Interviewer: The target is an anti-sigma factor antagonist from an unclassified Amycolatopsis: MQAFDADRQPAFTSGTESTGVSLRRDGAAVVLTARGEFDAVTTPRLQAAIREAFEGGPGVLVLDLTDVEFFSSSALAVLVEAQRVAGERTQVRLAVEHRIARTLTLLGLDGLFPQYPSAAEAIAGS

The starting nanobody, numbered sequentially like the target, is: QVQLQESGGGLVQAGGSLRLSCTTSGFTFSNAAFSWFRQAPGEEREFVGAIGMRNGVTDYADSVKGRFTISRDNAKNTFYLQMNSLKTEDTAVYYCAALVLLDEGDYIFEDYWGQGTQVTVSS

Backbone model:
């Protein structure tokens, strides 16, 4: 639940942090890298970046969440919506650390996404 | 409305045991993750353990594995944290929390938090 606590204090972060989202192409994949904290205020930036990533019509979208320090329930909703929007046209793959993976498993949502421990593995699909 | 209320906190000697309760109301459990967190004075809120309601999966922080157990009584809408072999480091305010998927079709999630109950472990 730490990743989904909207009241989470900045002291769980490793010092100075900057919430950010970036997109890049890596071969046939579009890779979205998110870092920092995603609460109700910052999650719209993640949503907008995911929408932008879909505009190119990619076969694979990698969501690299390994540097996310806080991931609210609003951010979780954005991920699941992205999978629904992607349908069969785009495979959405997650690179996640254990806290986000735990939450997906506890909610029975882990089967919605191929999950990987790193962006490199998610890109490779193995 | 969804409400969570902790109880069972108190003072206990190191090596002892305590059972916390979290009574829930206002929702039907189909897709929820239920968790315990704790916060010591001057520290960040820390994950203790969780249970997934649909699948029964549990997870625990390394610092409490083997000593703490989460269980549930669905008839009473109550979740428990059984704390054994308590250490002074376990002193904290303990919170129960729920992450609930209210609508699978629209993927509507809500977080709920209790008010906290104090646990104090004396040496």
């Amino acid at each position: 639940m730490q990743a989904f606590d909207a009241d989470r204090q900045p002291a769980f972060t490793s010092g100075t942090e900057s919430t950010g989202v970036s997109l890049r192409r890596d071969g046939a994949a579009v890779v979205l890298t998110a870092r920092g904290e995603f609460d109700a205020v910052t999650t719209p930036r993640l949503q907008a970046a995911i929408r932008e990533a879909f505009e190119g019509g990619p076969g694979v979208l990698v969501l690299d969440l390994t540097d996310v320090e806080f991931f609210s329930s609003s951010a979780l909703a954005v991920l699941v919506e992205a999978q629904r929007v992607a349908g069969e046209r785009t495979q959405v793959r997650l690179a996640v650390e254990h806290r986000i993976a735990r939450t997906l498993t506890l909610l029975g949502l882990d089967g919605l996404f191929p999950q990987y421990p790193s962006a490199a593995e998610a890109i490779a699909g193995s | 409305q969804v409400q969570l209320q902790e109880s069972g906190g108190g003072l206990v000697q190191a090596g002892g045991s305590l059972r916390l309760s979290c009574t829930t109301s206002g929702f039907t459990f189909s897709n929820a993750a239920f968790s315990w967190f704790r916060q010591a004075p001057g520290e960040e809120r820390e994950f203790v353990g969780a249970i997934g309601m649909r699948n029964g999966v549990t997870d625990y922080a390394d610092s409490v594995k083997g000593r703490f157990t989460i269980s549930r009584d669905n008839a009473k809408n109550t979740f428990y944290l059984q704390m054994n072999s308590l250490k002074t480091e376990d002193t904290a305010v303990y919170y129960c929390a729920a992450l609930v998927l209210l609508d699978e079709g629209d993927y509507i999630f809500e977080d709920y938090w209790g008010q906290g109950t104090q646990v104090t472990v004396s040496s």

Designer: All structures and binding outcomes here are predictions from a modelled interface, not measurements.

Interviewer: What do the binder mutations p.Asn31Tyr, p.Val57Ile and p.Asp111His do?

Designer: Asn31 in CDR1 grazes target Leu107, Val57 in CDR2 grazes target Thr105 and Leu106, and Asp111 in CDR3 hydrogen-bonds to target Ser73. The variant is predicted to be tolerated without gain, so the start remains the running best. Tyr31 meets target Gly108 and Leu109, Ile57 meets target Thr105, and His111 keeps the hydrogen bond. Packing lost elsewhere may offset the additions.

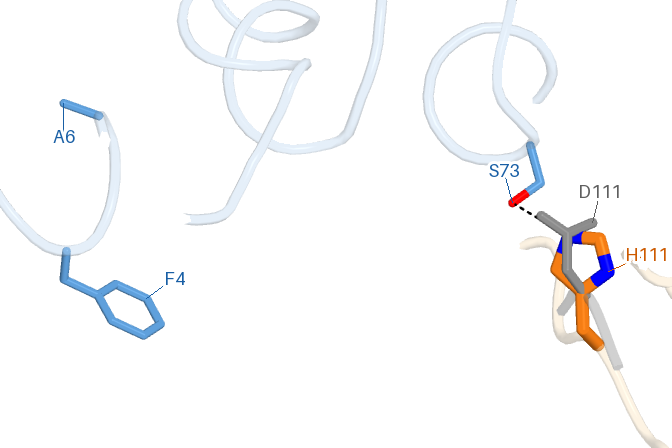
Binder p.Asp111His is shown with the old side chain gray, the new one orange, and target Phe4, Ala6 and Ser73 blue. In every panel, a dashed line is a polar contact in that particular model; the text goes by what most predictions agree on, which may be fewer bonds.

Interviewer: What about p.Asn31Tyr with p.Met53Arg?

Designer: Asn31 brushes target Leu107, and Met53 in CDR2 brushes target Leu106. The modelled interface deteriorates sharply, with no reliable pose. Since Tyr31 appears in a tolerated variant, the likelier culprit is arginine's charge beside a hydrophobic leucine.

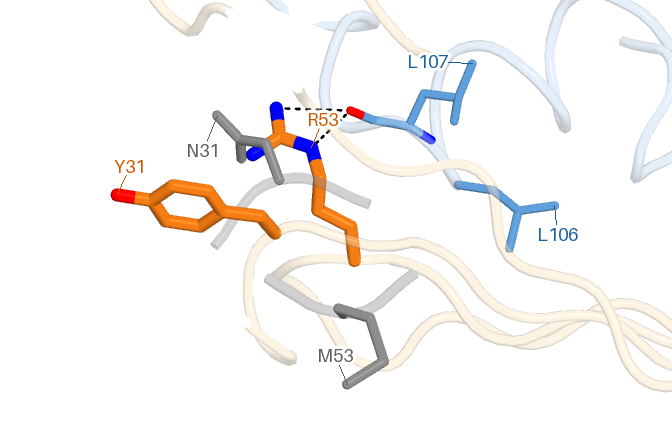
Binder p.Met53Arg and p.Asn31Tyr appear with target Leu106 and Leu107.

Interviewer: And p.Asn31Ser, p.Ala33Lys and p.Ile51Phe?

Designer: Ala33 in CDR1 rests on target Leu106 and Leu107, which binder Ile51 and Asn31 respectively skim. This variant is far less likely to bind, by the model, and cannot be placed confidently. Burying lysine against leucines is plausibly costly, though no mutation is isolated.

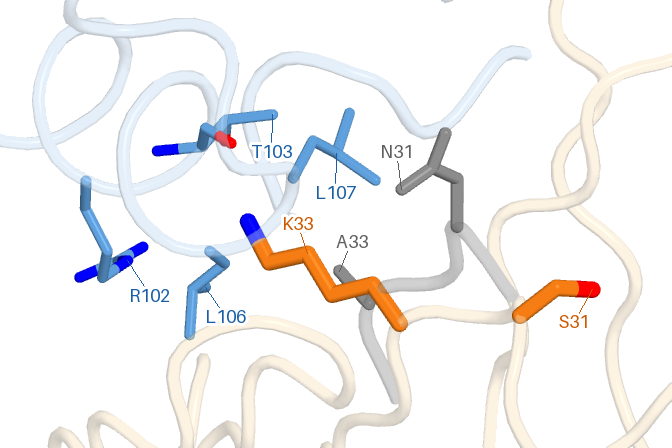
Binder p.Ala33Lys and p.Asn31Ser are overlaid on the earlier pose, by target Arg102, Thr103, Leu106 and Leu107.

Interviewer: How about p.Ala33Pro, p.Asp59Arg and p.Phe109Ile?

Designer: Ala33 touches those same leucines, Asp59 in CDR2 forms a salt bridge with target Arg102, and Phe109 in CDR3 covers target Leu76, Ala77, Leu107 and Leu109. The set is predicted to be severely damaging, leaving no dependable pose. Charge repulsion, a proline-strained backbone or the missing aromatic ring could each contribute.

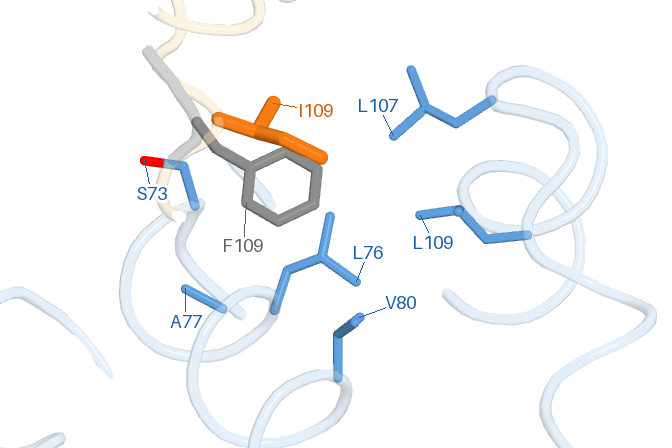
Binder p.Phe109Ile is overlaid on the earlier pose, among target Leu76, Ala77, Leu107 and Leu109.

Interviewer: What happens with p.Ala33Ile and p.Asp111His?

Designer: Ala33 sits against target Leu106 and Leu107, while Asp111 bonds to target Ser73. The pair is computed to be strongly unfavorable. No trustworthy pose emerges, so contacts cannot explain why.

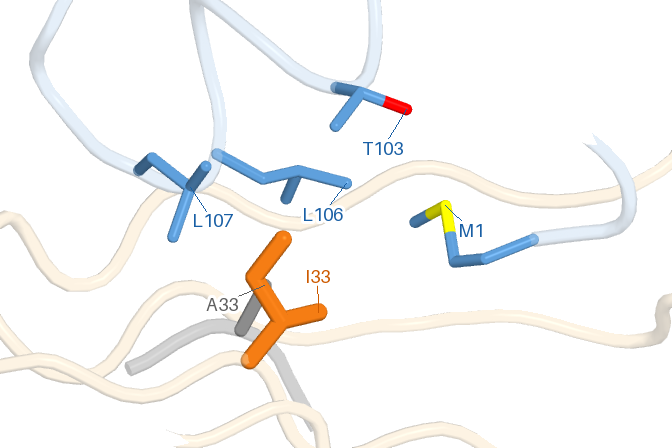
Binder p.Ala33Ile is drawn with target Met1, Thr103, Leu106 and Leu107.

Interviewer: And p.Ala33Ile with p.Asn31Tyr?

Designer: Ala33 contacts both target leucines, and Asn31 just reaches target Leu107. The modelled interface deteriorates. Ile33 adds target Phe4 and Thr103, and Tyr31 lies against target Leu107 and Leu109. However, binder Phe109 leaves target Leu109 and Asp111 loses its bond to target Ser73, which may outweigh the new packing.

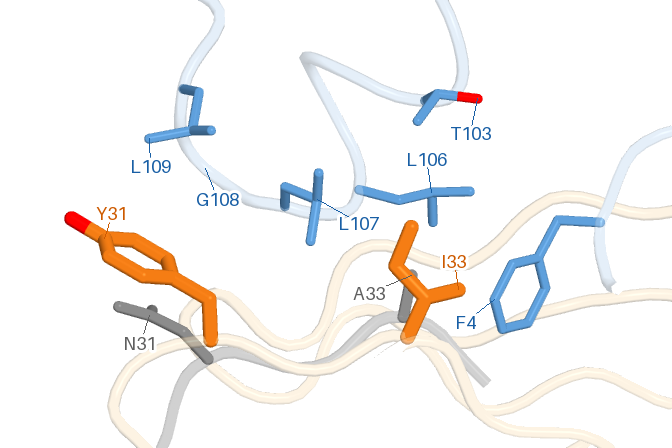
Binder p.Ala33Ile and p.Asn31Tyr appear with target Phe4, Thr103 and Leu106 through Leu109.

Interviewer: What of p.Asn31Tyr, p.Asp103Tyr and p.Asp106Pro?

Designer: Asn31 grazes target Leu107, and neither CDR3 aspartate has a lasting contact. The modelled interface improves, making this the running best. Tyr103 leans on target Arg84 and Pro106 on target Glu81, which also gains a hydrogen bond from the backbone of binder Tyr107. Tyr31 has no stable partner here. Removing negative charge near target Glu81 and stiffening the loop may help, but the credit belongs to the set.

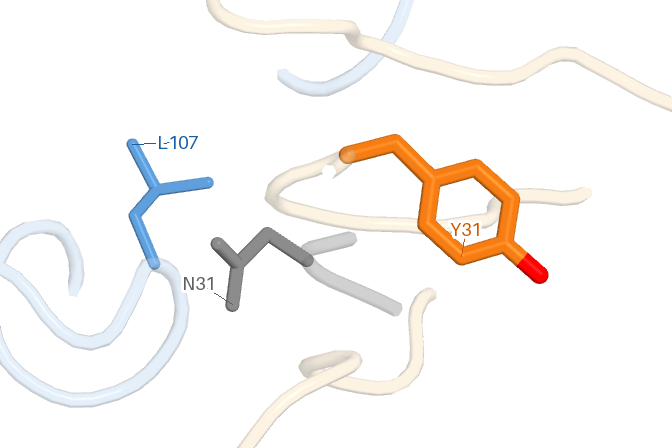
Binder p.Asn31Tyr is shown with target Leu107.

Interviewer: On that background, what do p.Tyr103Arg and p.Tyr107Ser do?

Designer: Both tyrosines contact target Arg84, and Tyr107 also engages target Val80 and Glu81. The change is predicted to be highly damaging. Arg103 holds no contact, and Ser107 merely brushes target Ala77. Losing both rings probably uncovers this helix, and target Arg84 may repel the new arginine.

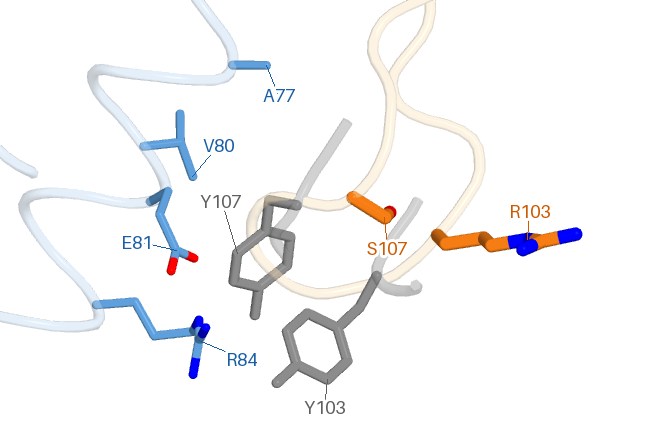
Binder p.Tyr107Ser and p.Tyr103Arg appear with target Ala77, Val80, Glu81 and Arg84.

Interviewer: And p.Tyr103Leu with p.Glu104Gly?

Designer: Tyr103 rests on target Arg84, while neighboring Glu104 has no regular partner. This is computed to be unfavorable. Neither replacement engages the target, and binder Pro106 slips off target Glu81. Leucine may lack the flat face that suits arginine, and glycine may loosen the loop.

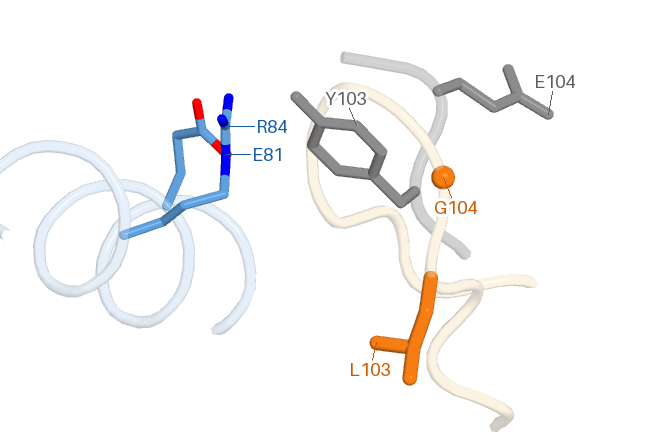
Binder p.Tyr103Leu and p.Glu104Gly are drawn with target Glu81 and Arg84.

Interviewer: How do p.Ala33Val and p.Ala97Ile fare?

Designer: Ala33 now only skims target Leu106 and Leu107, and Ala97 in CDR3 touches target Ala3. The modelled interface is essentially unchanged, so the running best stays. Val33 settles onto both leucines, but Ile97 loses target Ala3 and other packing disappears, perhaps cancelling the gain.

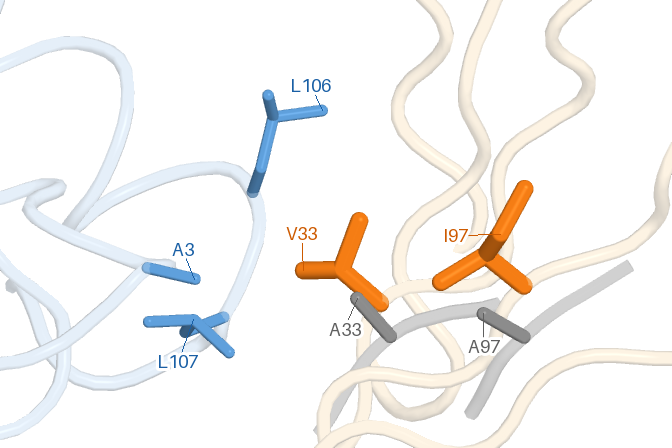
Binder p.Ala33Val and p.Ala97Ile appear with target Ala3, Leu106 and Leu107.

Interviewer: What about p.Val57Ile, p.Tyr103Leu and p.Phe109Leu?

Designer: Val57 contacts target Thr105 and Leu106, Tyr103 target Arg84, and Phe109 target Ser73, Leu76 and Ala77. By the model, binding becomes much less likely. Leu109 of the binder keeps those partners, but Ile57 loosens, Leu103 disengages, and contacts with target Glu81 vanish. Several losses probably add up.

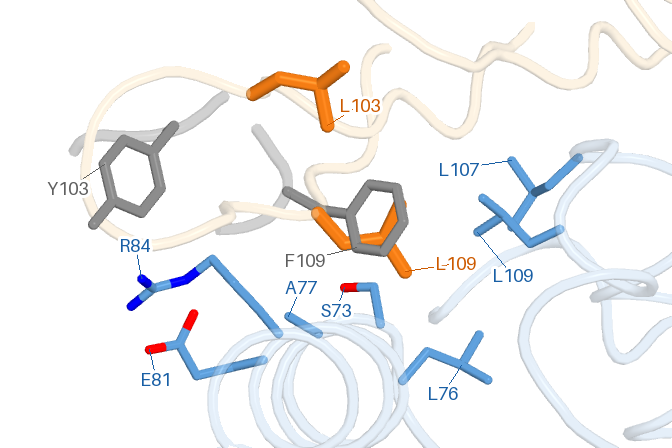
Binder p.Phe109Leu and p.Tyr103Leu are shown with target Ser73, Leu76, Ala77, Glu81 and Arg84.

Interviewer: And p.Ala33Phe, p.Thr58Gln and p.Asp59Leu?

Designer: The old contacts are all light: Ala33 with target Leu106 and Leu107, Thr58 with target Leu106, and Asp59 with target Arg102. The variant is computed to be very unfavorable and finds no convincing pose. Phenylalanine may overfill the space, although the CDR2 mutations could also be responsible.

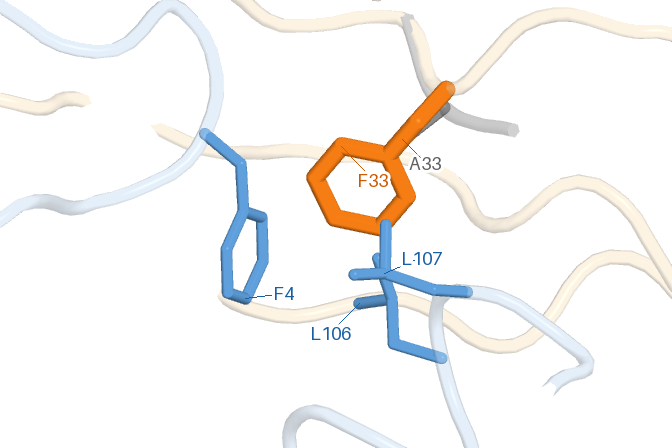
Binder p.Ala33Phe is overlaid on the earlier pose, beside target Phe4, Leu106 and Leu107.

Interviewer: What comes of p.Ala33Val with p.Phe109Asn?

Designer: Ala33 skims the target's leucine pair, and Phe109 lies on target Ser73, Leu76 and Ala77. The combination is predicted to be damaging. Val33 again meets both leucines, while Asn109 makes a backbone hydrogen bond to target Ser73 but gives up Leu76 and Ala77. That bond seemingly cannot replace hydrophobic packing.

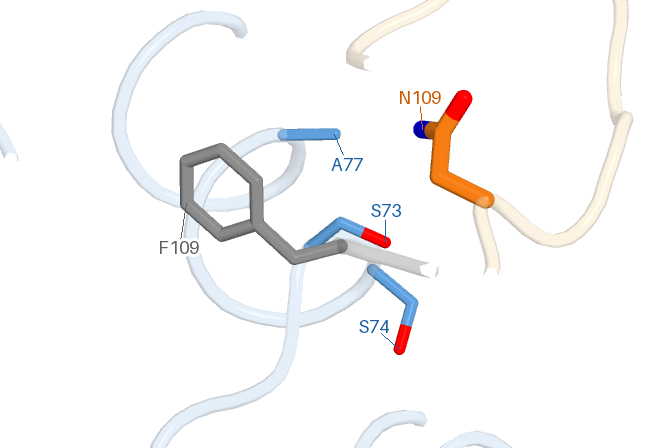
Binder p.Phe109Asn appears with target Ser73, Ser74 and Ala77, with the old binder overlaid on the new pose.

Interviewer: How about p.Tyr103Gly and p.Pro106Gly?

Designer: Tyr103 sits on target Arg84, and Pro106 on target Glu81. The modelled interface deteriorates. Neither glycine keeps a contact, and binder Tyr107 loses its bond to target Glu81, consistent with a floppier loop offering less surface.

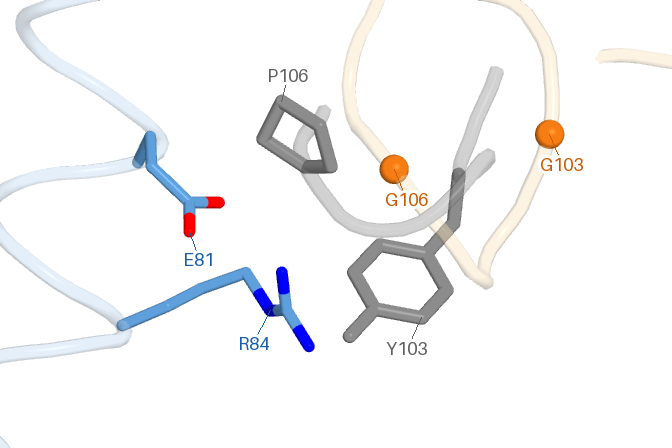
Binder p.Tyr103Gly and p.Pro106Gly are drawn with target Glu81 and Arg84.

Interviewer: And p.Ala33Ile with p.Leu102Glu?

Designer: Ala33 lightly touches target Leu106 and Leu107, and Leu102 in CDR3 has no persistent contact. The pair is predicted to be advantageous and becomes the running best. Ile33 fits against target Phe4, Leu106 and Leu107, while Glu102 stays unengaged. Filling that hydrophobic space may help, but both earlier Ile33 variants fare worse, so any benefit may depend on the altered CDR3, including Glu102.

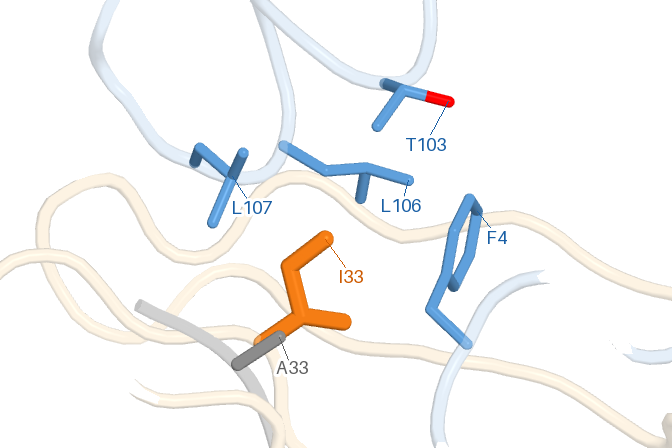
Binder p.Ala33Ile is shown with target Phe4, Thr103, Leu106 and Leu107.

Interviewer: From there, what do p.Met53Arg, p.Val57Ile and p.Asp111His do?

Designer: Met53 grazes target Leu106, and Val57 contacts target Thr105 and Leu106. Asp111 now lies against target Gln2 and Ala3, hydrogen-bonding to the latter's backbone. The model finds this variant far less likely to bind, with no credible pose. Arg53 is again suspect, though replacing Asp111 in its new setting could also matter.

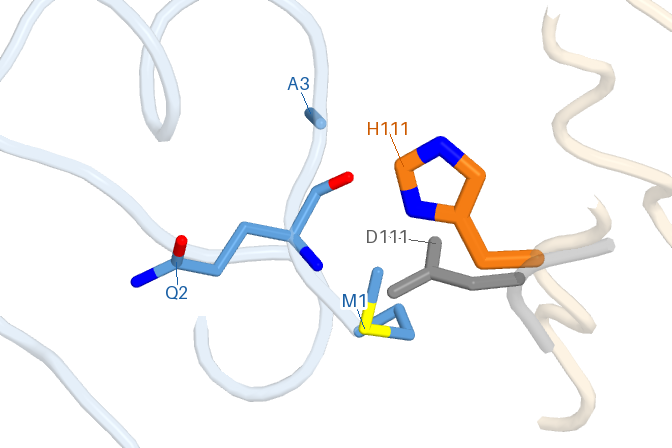
Binder p.Asp111His appears with target Met1, Gln2 and Ala3.

Interviewer: Which design is best overall?

Designer: The one carrying p.Asn31Tyr, p.Ala33Ile, p.Leu102Glu, p.Asp103Tyr and p.Asp106Pro. Its modelled interface improves greatly over the start and is predicted with moderate confidence. Its sequence is: QVQLQESGGGLVQAGGSLRLSCTTSGFTFSYAIFSWFRQAPGEEREFVGAIGMRNGVTDYADSVKGRFTISRDNAKNTFYLQMNSLKTEDTAVYYCAALVLEYEGPYIFEDYWGQGTQVTVSS

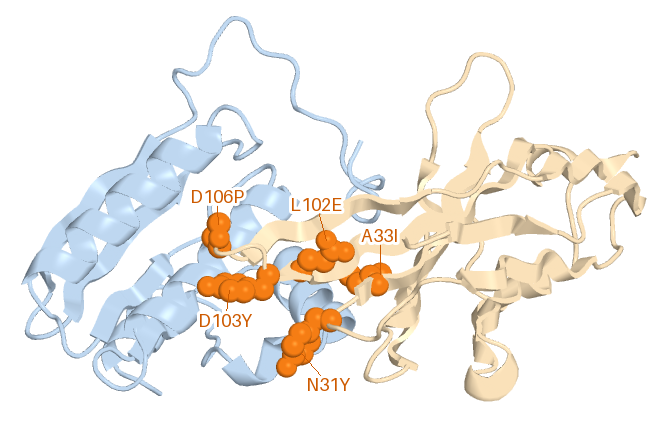
The whole complex shows the target pale blue, the binder pale orange, and side chains differing from the start as orange spheres.

Interviewer: What does this target want from a binder?

Designer: The predictions favor hydrophobic cover for its helices. Binder Ile33 supplies a medium aliphatic side chain for target Phe4, Leu106 and Leu107, with Val57 alongside on target Thr105 and Leu106. Aromatics suit CDR3: Phe109 against target Leu76, Ala77 and Leu107, and Tyr107 against target Val80 and Arg84. Binder Phe37, Ala97, Asp111 and Trp113 hold the target's N-terminus, while Asn55 and the Thr58 backbone hydrogen-bond to target Thr105 and Arg102 respectively.

The predictions also favor keeping binder Tyr103 and Pro106, perhaps for loop shape, since neither retains a steady contact in the best design. They disfavor variants with lysine, proline or phenylalanine at binder position 33, arginine at 53 or 59, glycines within 103 to 106, or no ring at 107 or 109, though each of these warnings rests on mutations made in combination.